# Fitting a nanobody to a helical surface

This site poses a problem of mixed chemistry. Its helices expose leucines and alanines, which suit a close nonpolar partner, among charged and polar side chains that are costly to bury without hydrogen bonds. The target is a MalT-like TPR region domain-containing protein from Asticcacaulis sp. AC402, and the binder is a nanobody. All structures and changes in binding described here come from computation, not experiment.

Target sequence: MVSSGKKLAESARSKRRSGDNPGAVTDYTRAEAAYTLEGDKGGRAYCLRHRGDILRELGQTTEGEIRLREAERLYRQLDDPLGLANTLRCLALMRDDIAATALWLEARLLYQSLGVEAGIAEADCHLVSHSRASE

Starting nanobody: EVQLVESGGGLVQTGGSLRLSCTASGSVFNGNPAGWYRQVPGTQYELVAGILSSGTTVYEDSVKGRFTISRDNAKNTLYLQMNSLKPEDTGMYYCAGVGPGRDFASWGQGTQVTVSS

The two are predicted to dock like this:
């Protein structure tokens, strides 16, 4: 029986919400393969982003970054600013160097263009180098 | 490492205009995201204006319609045209830019803007 990429992605999301991270990664991987066969680059990018984010949370930084970078390339090709901003956020959370600042700046501008207030606030917290200057 | 140098600040009366410039020592503004931040004394930095790789511009609500961000890629320079200035625009203005390959960002040293009543 051929499952749609959407069905597998919904299963993965449900497993993640219930705390089954290994099961979620498995289902996002299967969803990604199904979306690839369907020719759905948006669905593929969605699965890669969520896989990468779960891998980041599990401490598998190298593997997570590989998946997040692939999602980034797809979201840029699709001209999907929300998907791109969310992916850049995930990449930025993996590091605390100059590269993280670059990721936060771009995400900040994308979130502003979309009116996503929570994303704006989070990015600003990471970009402000003197947030404690009032001390 | 890329250096950013802001200039063009100064003292101006309410209703006046200033044009800020930010010149990079490397190819920072050529197609990469960039922006202007400001800090009013005693407050947090806030984004004033930004420009994305697509050319899309964004503005903080209080400056929309009065400020214009632009860049000249041949000169490695980012601009902020500030019109109809108000006392609440007073602050230190910083430019920020994402470097080539999107693997670093830099902040300038800042330029002071003071708007008197």
């Amino acid at each position: 029986m051929v499952s749609s990429g959407k069905k597998l992605a919904e299963s993965a999301r449900s497993k993640r919400r219930s705390g089954d991270n290994p099961g979620a990664v498995t289902d996002y991987t299967r969803a990604e393969a199904a979306y690839t066969l369907e020719g759905d680059k948006g669905g593929r990018a969605y699965c890669l982003r969520h896989r990468g984010d779960i891998l980041r949370e599990l401490g598998q930084t190298t593997e997570g970054e590989i998946r997040l970078r692939e999602a980034e390339r797809l979201y840029r090709q699709l001209d999907d600013p929300l998907g791109l901003a969310n992916t850049l956020r995930c990449l930025a959370l993996m590091r605390d160097d100059i590269a993280a600042t670059a990721l936060w700046l771009e995400a900040r501008l994308l979130y502003q263009s979309l009116g996503v207030e929570a994303g704006i606030a989070e990015a600003d917290c990471h970009l402000v180098s003197h947030s404690r200057a009032s001390e | 490492e890329v250096q950013l140098v802001e200039s063009g600040g100064g003292l101006v009366q309410t209703g006046g205009s200033l044009r800020l410039s930010c010149t990079a020592s490397g190819s920072v503004f050529n197609g990469n995201p960039a922006g202007w931040y400001r800090q009013v004394p005693g407050t947090q930095y806030e984004l004033v204006a930004g420009i994305l790789s697509s050319g899309t511009t964004v503005y903080e609500d209080s400056v929309k319609g009065r400020f214009t961000i632009s860049r000249d890629n041949a000169k490695n320079t980012l601009y902020l045209q500030m019109n109809s200035l108000k006392p609440e625009d007073t602050g230190m203005y910083y430019c920020a830019g994402v470097g080539p390959g999107r693997d670093f960002a830099s902040w300038g040293q800042g330029t002071q803007v003071t708007v008197s009543s």

Numbering runs sequentially along each chain and follows no antibody scheme. Residues belong to the binder unless marked as the target's. Each trial mutates the incumbent, the best design so far.

## CDR3 and the target's alanine-rich patch

Q: What do D103->S and F104->L do in the CDR3 loop? D103 grazes target I98, A99 and A102, while F104 rests on target I98.

A: Predicted affinity decreases, and the starting design remains the incumbent. The variant has no reliable placement on the target, so contacts cannot explain the loss.

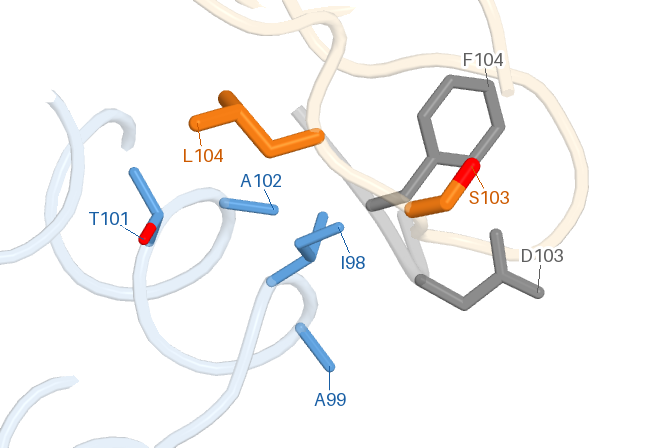
D103->S and F104->L near target I98, A99, T101 and A102, with old side chains gray, new ones orange and target residues blue. In every panel, a dashed line is a polar contact in that particular model; the discussion ignores those that don't recur across predictions.

Q: What if D103->Y is paired with I51->V, at a CDR2 residue that brushes target L109?

A: The pair is predicted to impair binding and is dropped. No dependable pose emerges, leaving it unclear whether the added ring or the shorter I51 side chain is responsible.

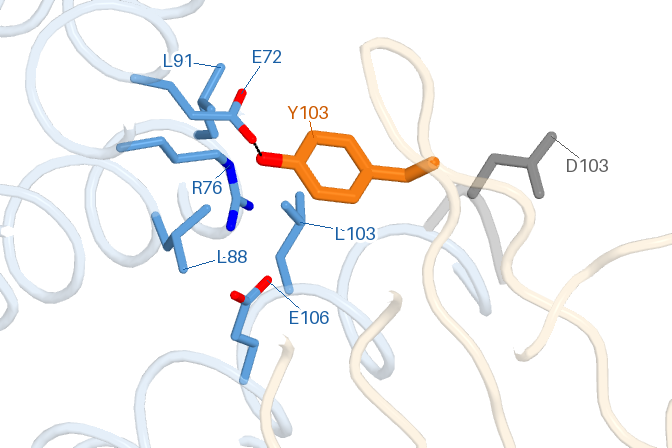
D103->Y with target E72, R76, L88, L91, L103 and E106.

Q: How does D103->F fare with Y59->I? Y59, in CDR2, makes a backbone hydrogen bond to target Q112.

A: The predicted effect is negative, and the incumbent stands. The pose is again uncertain. Both aromatic replacements may suit position 103 poorly, but neither is tested alone.

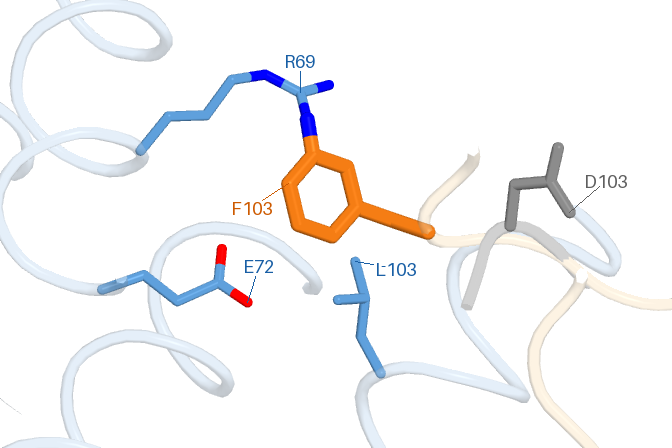
D103->F with target R69, E72 and L103.

Q: What about D103->G with G97->L, where the CDR3 glycine lightly touches target L105?

A: This trial is predicted to be deleterious and is set aside. Without a trustworthy pose, a looser loop at 103 and crowding at 97 are only possibilities.

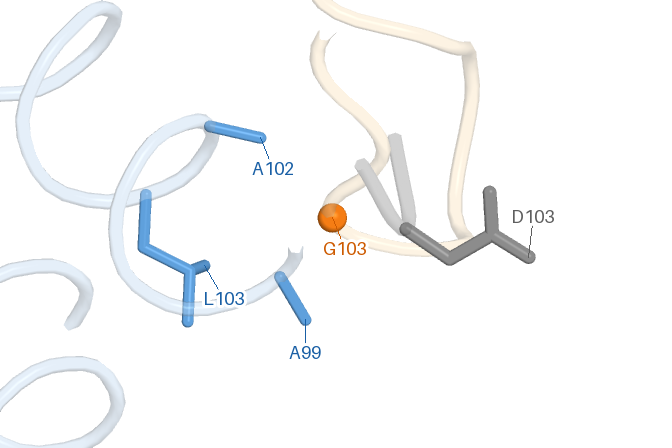
D103->G with target A99, A102 and L103.

Q: What follows from D103->N with V98->T, at a CDR3 valine lying against target A102?

A: Predicted affinity increases, making this the incumbent. T98 meets target A102 and L105, while N103 only grazes target I98. Nearby, R102 moves its salt bridge from target E106 to target E72 and leans on target L103, though it also approaches the like charge of target R69. Both mutations roughly preserve shape, so altered polarity may let the loop settle differently.

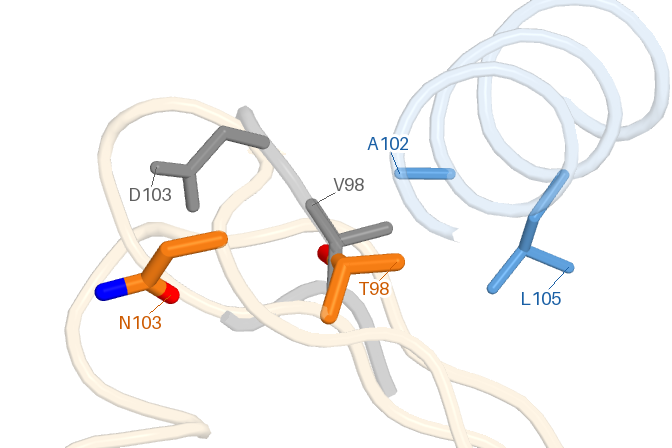
V98->T and D103->N with target A102 and L105.

Q: What happens with G50->S and R102->S? G50, in CDR2, skims target L109. R102 pairs with target E72, lies against target A99, A102 and L103, and sits near target R69 and R76.

A: Predicted affinity decreases sharply, and neither mutation is kept. No clear pose results. Losing arginine's salt bridge and packing may outweigh any relief from repulsion, or position 50 may lack room for a side chain.

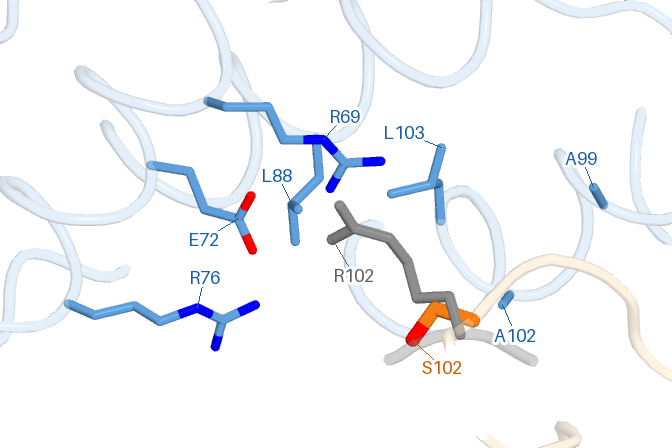
R102->S with target R69, E72, R76, L88, A99, A102 and L103.

Q: How does CDR3 respond to A96->V and F104->H? A96 just reaches target L105, and F104 now only brushes target I98 and A102.

A: The pair is predicted to be beneficial and is carried forward. V96 presses on target L105. H104 hydrogen-bonds to target T101 and the backbone of target I98, and A105 gains a backbone hydrogen bond to target T101. Fuller packing and satisfied polar groups plausibly offset the accompanying loss of R102's salt bridge.

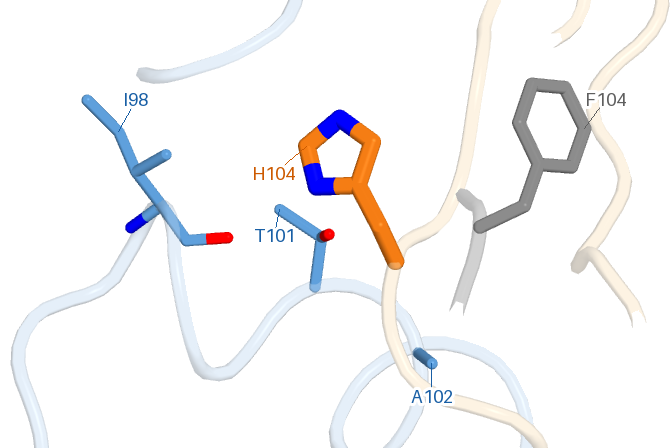
F104->H with target I98, T101 and A102.

Q: What do H104->G and A105->F do? Both old residues hydrogen-bond to target T101, and H104 also bonds to target I98.

A: The predicted effect is strongly negative, so the incumbent stays. G104 has no lasting contact, F105 touches target T101 without the backbone bond, and framework Y45 leaves target V128. The new ring apparently cannot make up for the lost hydrogen bonds.

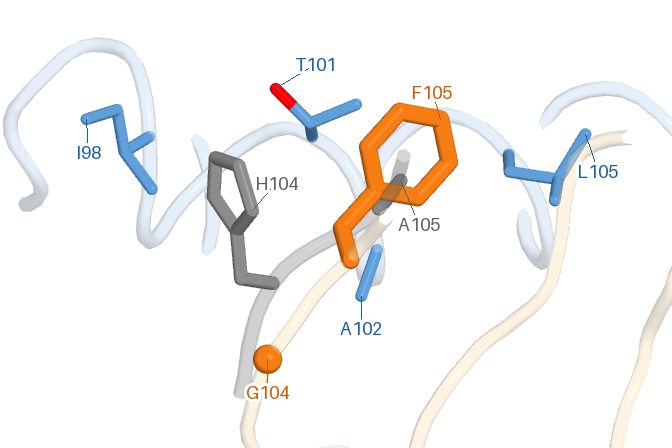
H104->G and A105->F with target I98, T101, A102 and L105.

## CDR1, CDR2 and the helix around target L109

Q: What comes of P33->N and Y59->R? P33, in CDR1, sits against target E106, and Y59 has its backbone bond to target Q112.

A: They are predicted to impair binding severely and are discarded. The variant cannot be placed reliably. Proline's rigidity or tyrosine's ring may help shape the binding face, but this trial cannot separate them.

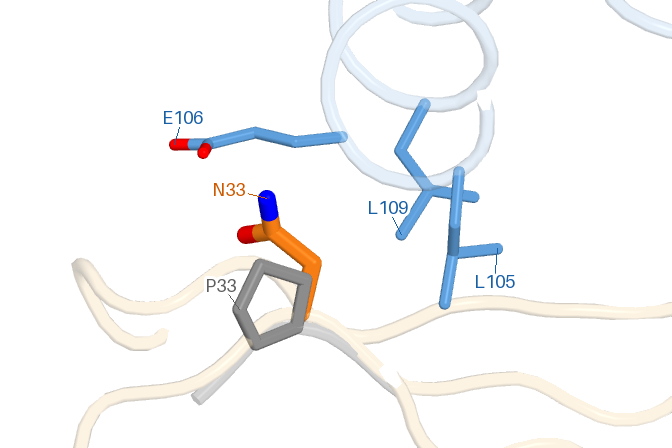
P33->N, overlaid on the incumbent's pose, with target L105, E106 and L109.

Q: What if G50->R and N103->E add charges? G50 lightly contacts target L109, as N103 does target A99 and A102.

A: Predicted affinity decreases steeply, leaving the incumbent unchanged. No convincing pose is found. Both substitutions of G50 accompany large losses, consistent with limited room, though a negative charge at 103 may also cost.

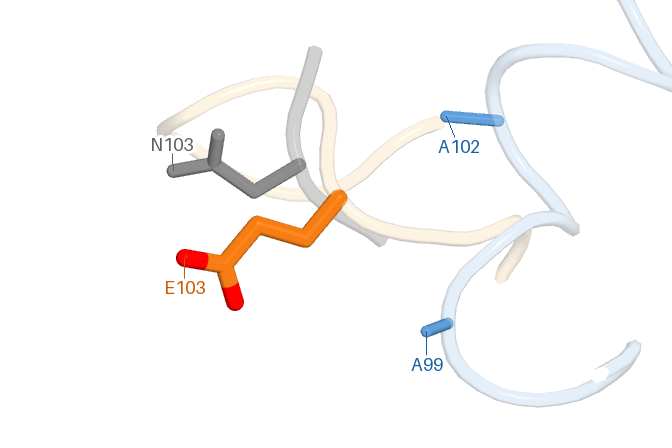
N103->E, overlaid on the incumbent's pose, with target A99 and A102.

Q: How do S53->P and V58->R fare in CDR2? S53 grazes target E106, and V58 nestles against target Q112 and S113.

A: The combination is predicted to be highly deleterious and is not kept. P53 and L52 gain packing against target E106, but R58 retains only target S113. In CDR3, V96 loses target L105 and A105 loses its bond to target T101, suggesting a shift across the binding face.

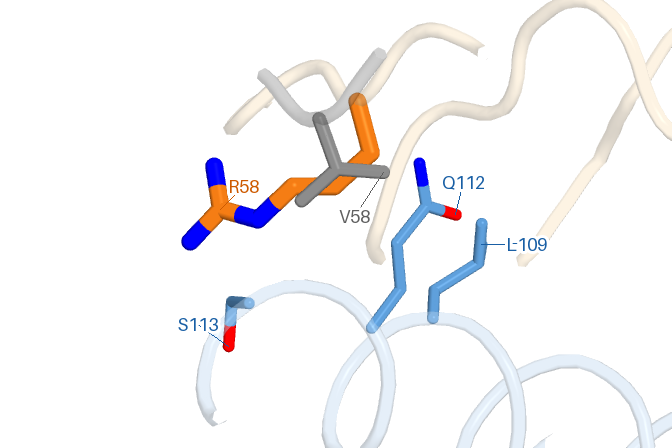
V58->R with target L109, Q112 and S113.

Q: What about V58->Y with G97->W, which put rings beside target Q112 and S113 and near target L105, respectively?

A: A large negative effect is predicted, and the incumbent holds. The pose is unresolved, although either ring could plausibly crowd the helix.

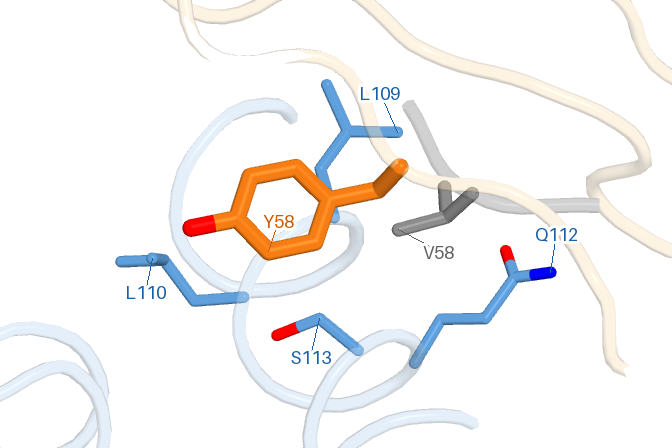
V58->Y with target L109, L110, Q112 and S113.

Q: And V58->A, which shortens that same valine, with G55->D, at a CDR2 position lacking stable target contact?

A: Predicted affinity decreases greatly, and both are dropped. There is no reliable pose to inspect. Alanine may leave a gap, or aspartate may disturb a loop shape that glycine allows.

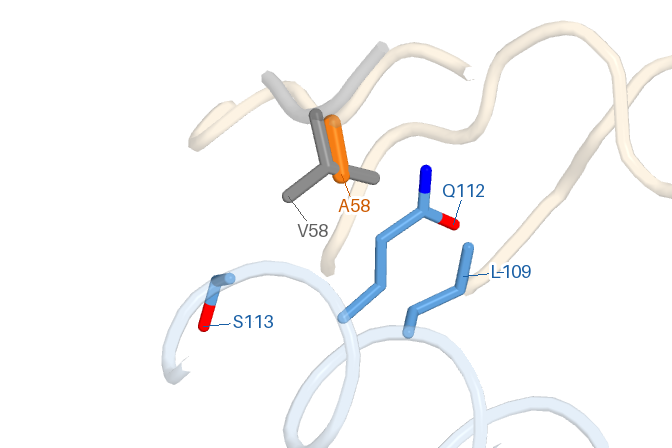
V58->A with target L109, Q112 and S113.

## The end of CDR3, together with CDR2

Q: What happens when S53->P accompanies A105->L? S53 brushes target E106, while A105 touches target T101 and bonds to it through the backbone.

A: This trial is predicted to improve binding and supplies the new incumbent. P53 rests on target E106. Binder L105 keeps the backbone bond and spreads over target T101, A102 and L105. V58 gains target L109, and framework Y94 and W107 meet target R132, while Y37, Y45 and L47 lose contacts. Leucine plausibly fills a nonpolar patch, though proline's share is unknown.

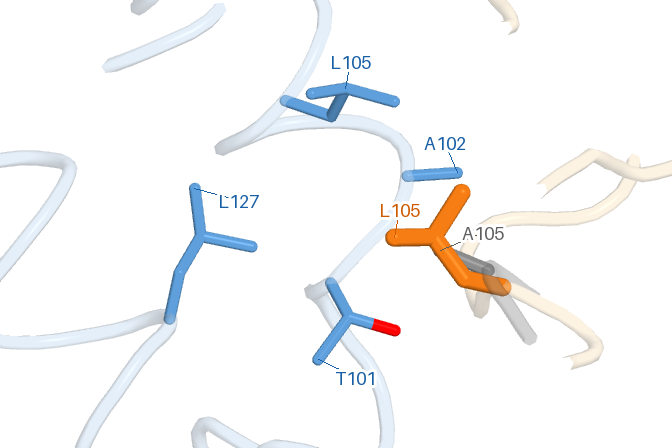
Binder A105->L with target T101, A102, L105 and L127.

Q: What do V58->T and binder L105->A do? V58 contacts target L109, Q112 and S113, and the leucine covers target T101, A102 and L105.

A: Predicted affinity decreases markedly, and the incumbent is retained. T58 keeps the same neighbors, but A105 holds only target T101. The lost contacts of Y37, Y45 and L47 return. Reduced nonpolar coverage is a likely cause, although threonine's hydroxyl may also be unfavorable beside target L109.

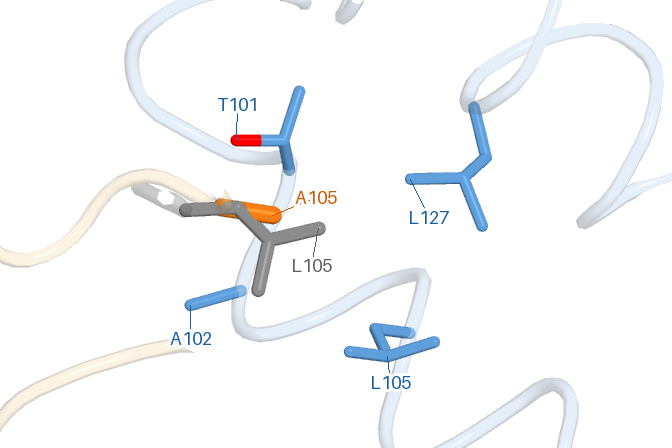
Binder L105->A with target T101, A102, L105 and L127.

## The whole interface

The best design carries S53->P, A96->V, V98->T, D103->N, F104->H and A105->L. It is predicted to bind far better than the start, with a confidently modelled interface.

Final nanobody: EVQLVESGGGLVQTGGSLRLSCTASGSVFNGNPAGWYRQVPGTQYELVAGILPSGTTVYEDSVKGRFTISRDNAKNTLYLQMNSLKPEDTGMYYCVGTGPGRNHLSWGQGTQVTVSS

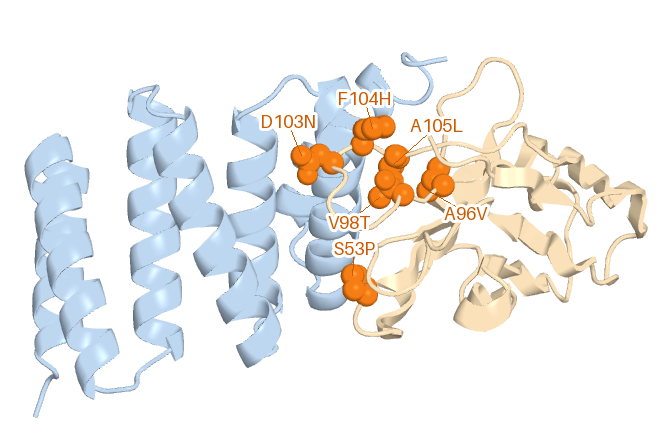
The final complex, with the target pale blue, the binder pale orange and side chains that differ from the start as orange spheres.

The predictions favor moderately sized nonpolar side chains along the target helix: binder L105 over target A102 and L105, P33 and P53 against target E106, L52 on target L109 and L110, and V58 beside target L109, Q112 and S113. In the framework, L47 covers target L105 and R108, while aromatic Y45, Y94 and W107 gather around target R132.

They also favor compact polar residues in CDR3. In the final model, N103 hydrogen-bonds to target R69 and pairs backbone to backbone with target T101 and A102. T98 lies against target A102, and H104 rests on target A99, so its earlier hydrogen bonds may not be essential.

Because mutations come in pairs, single-position lessons remain inferences. With that caution, the predictions argue against enlarging G50 or G97, replacing V58, placing rings or negative charge at 103, or cutting back the side chains at binder positions 102, 104 and 105.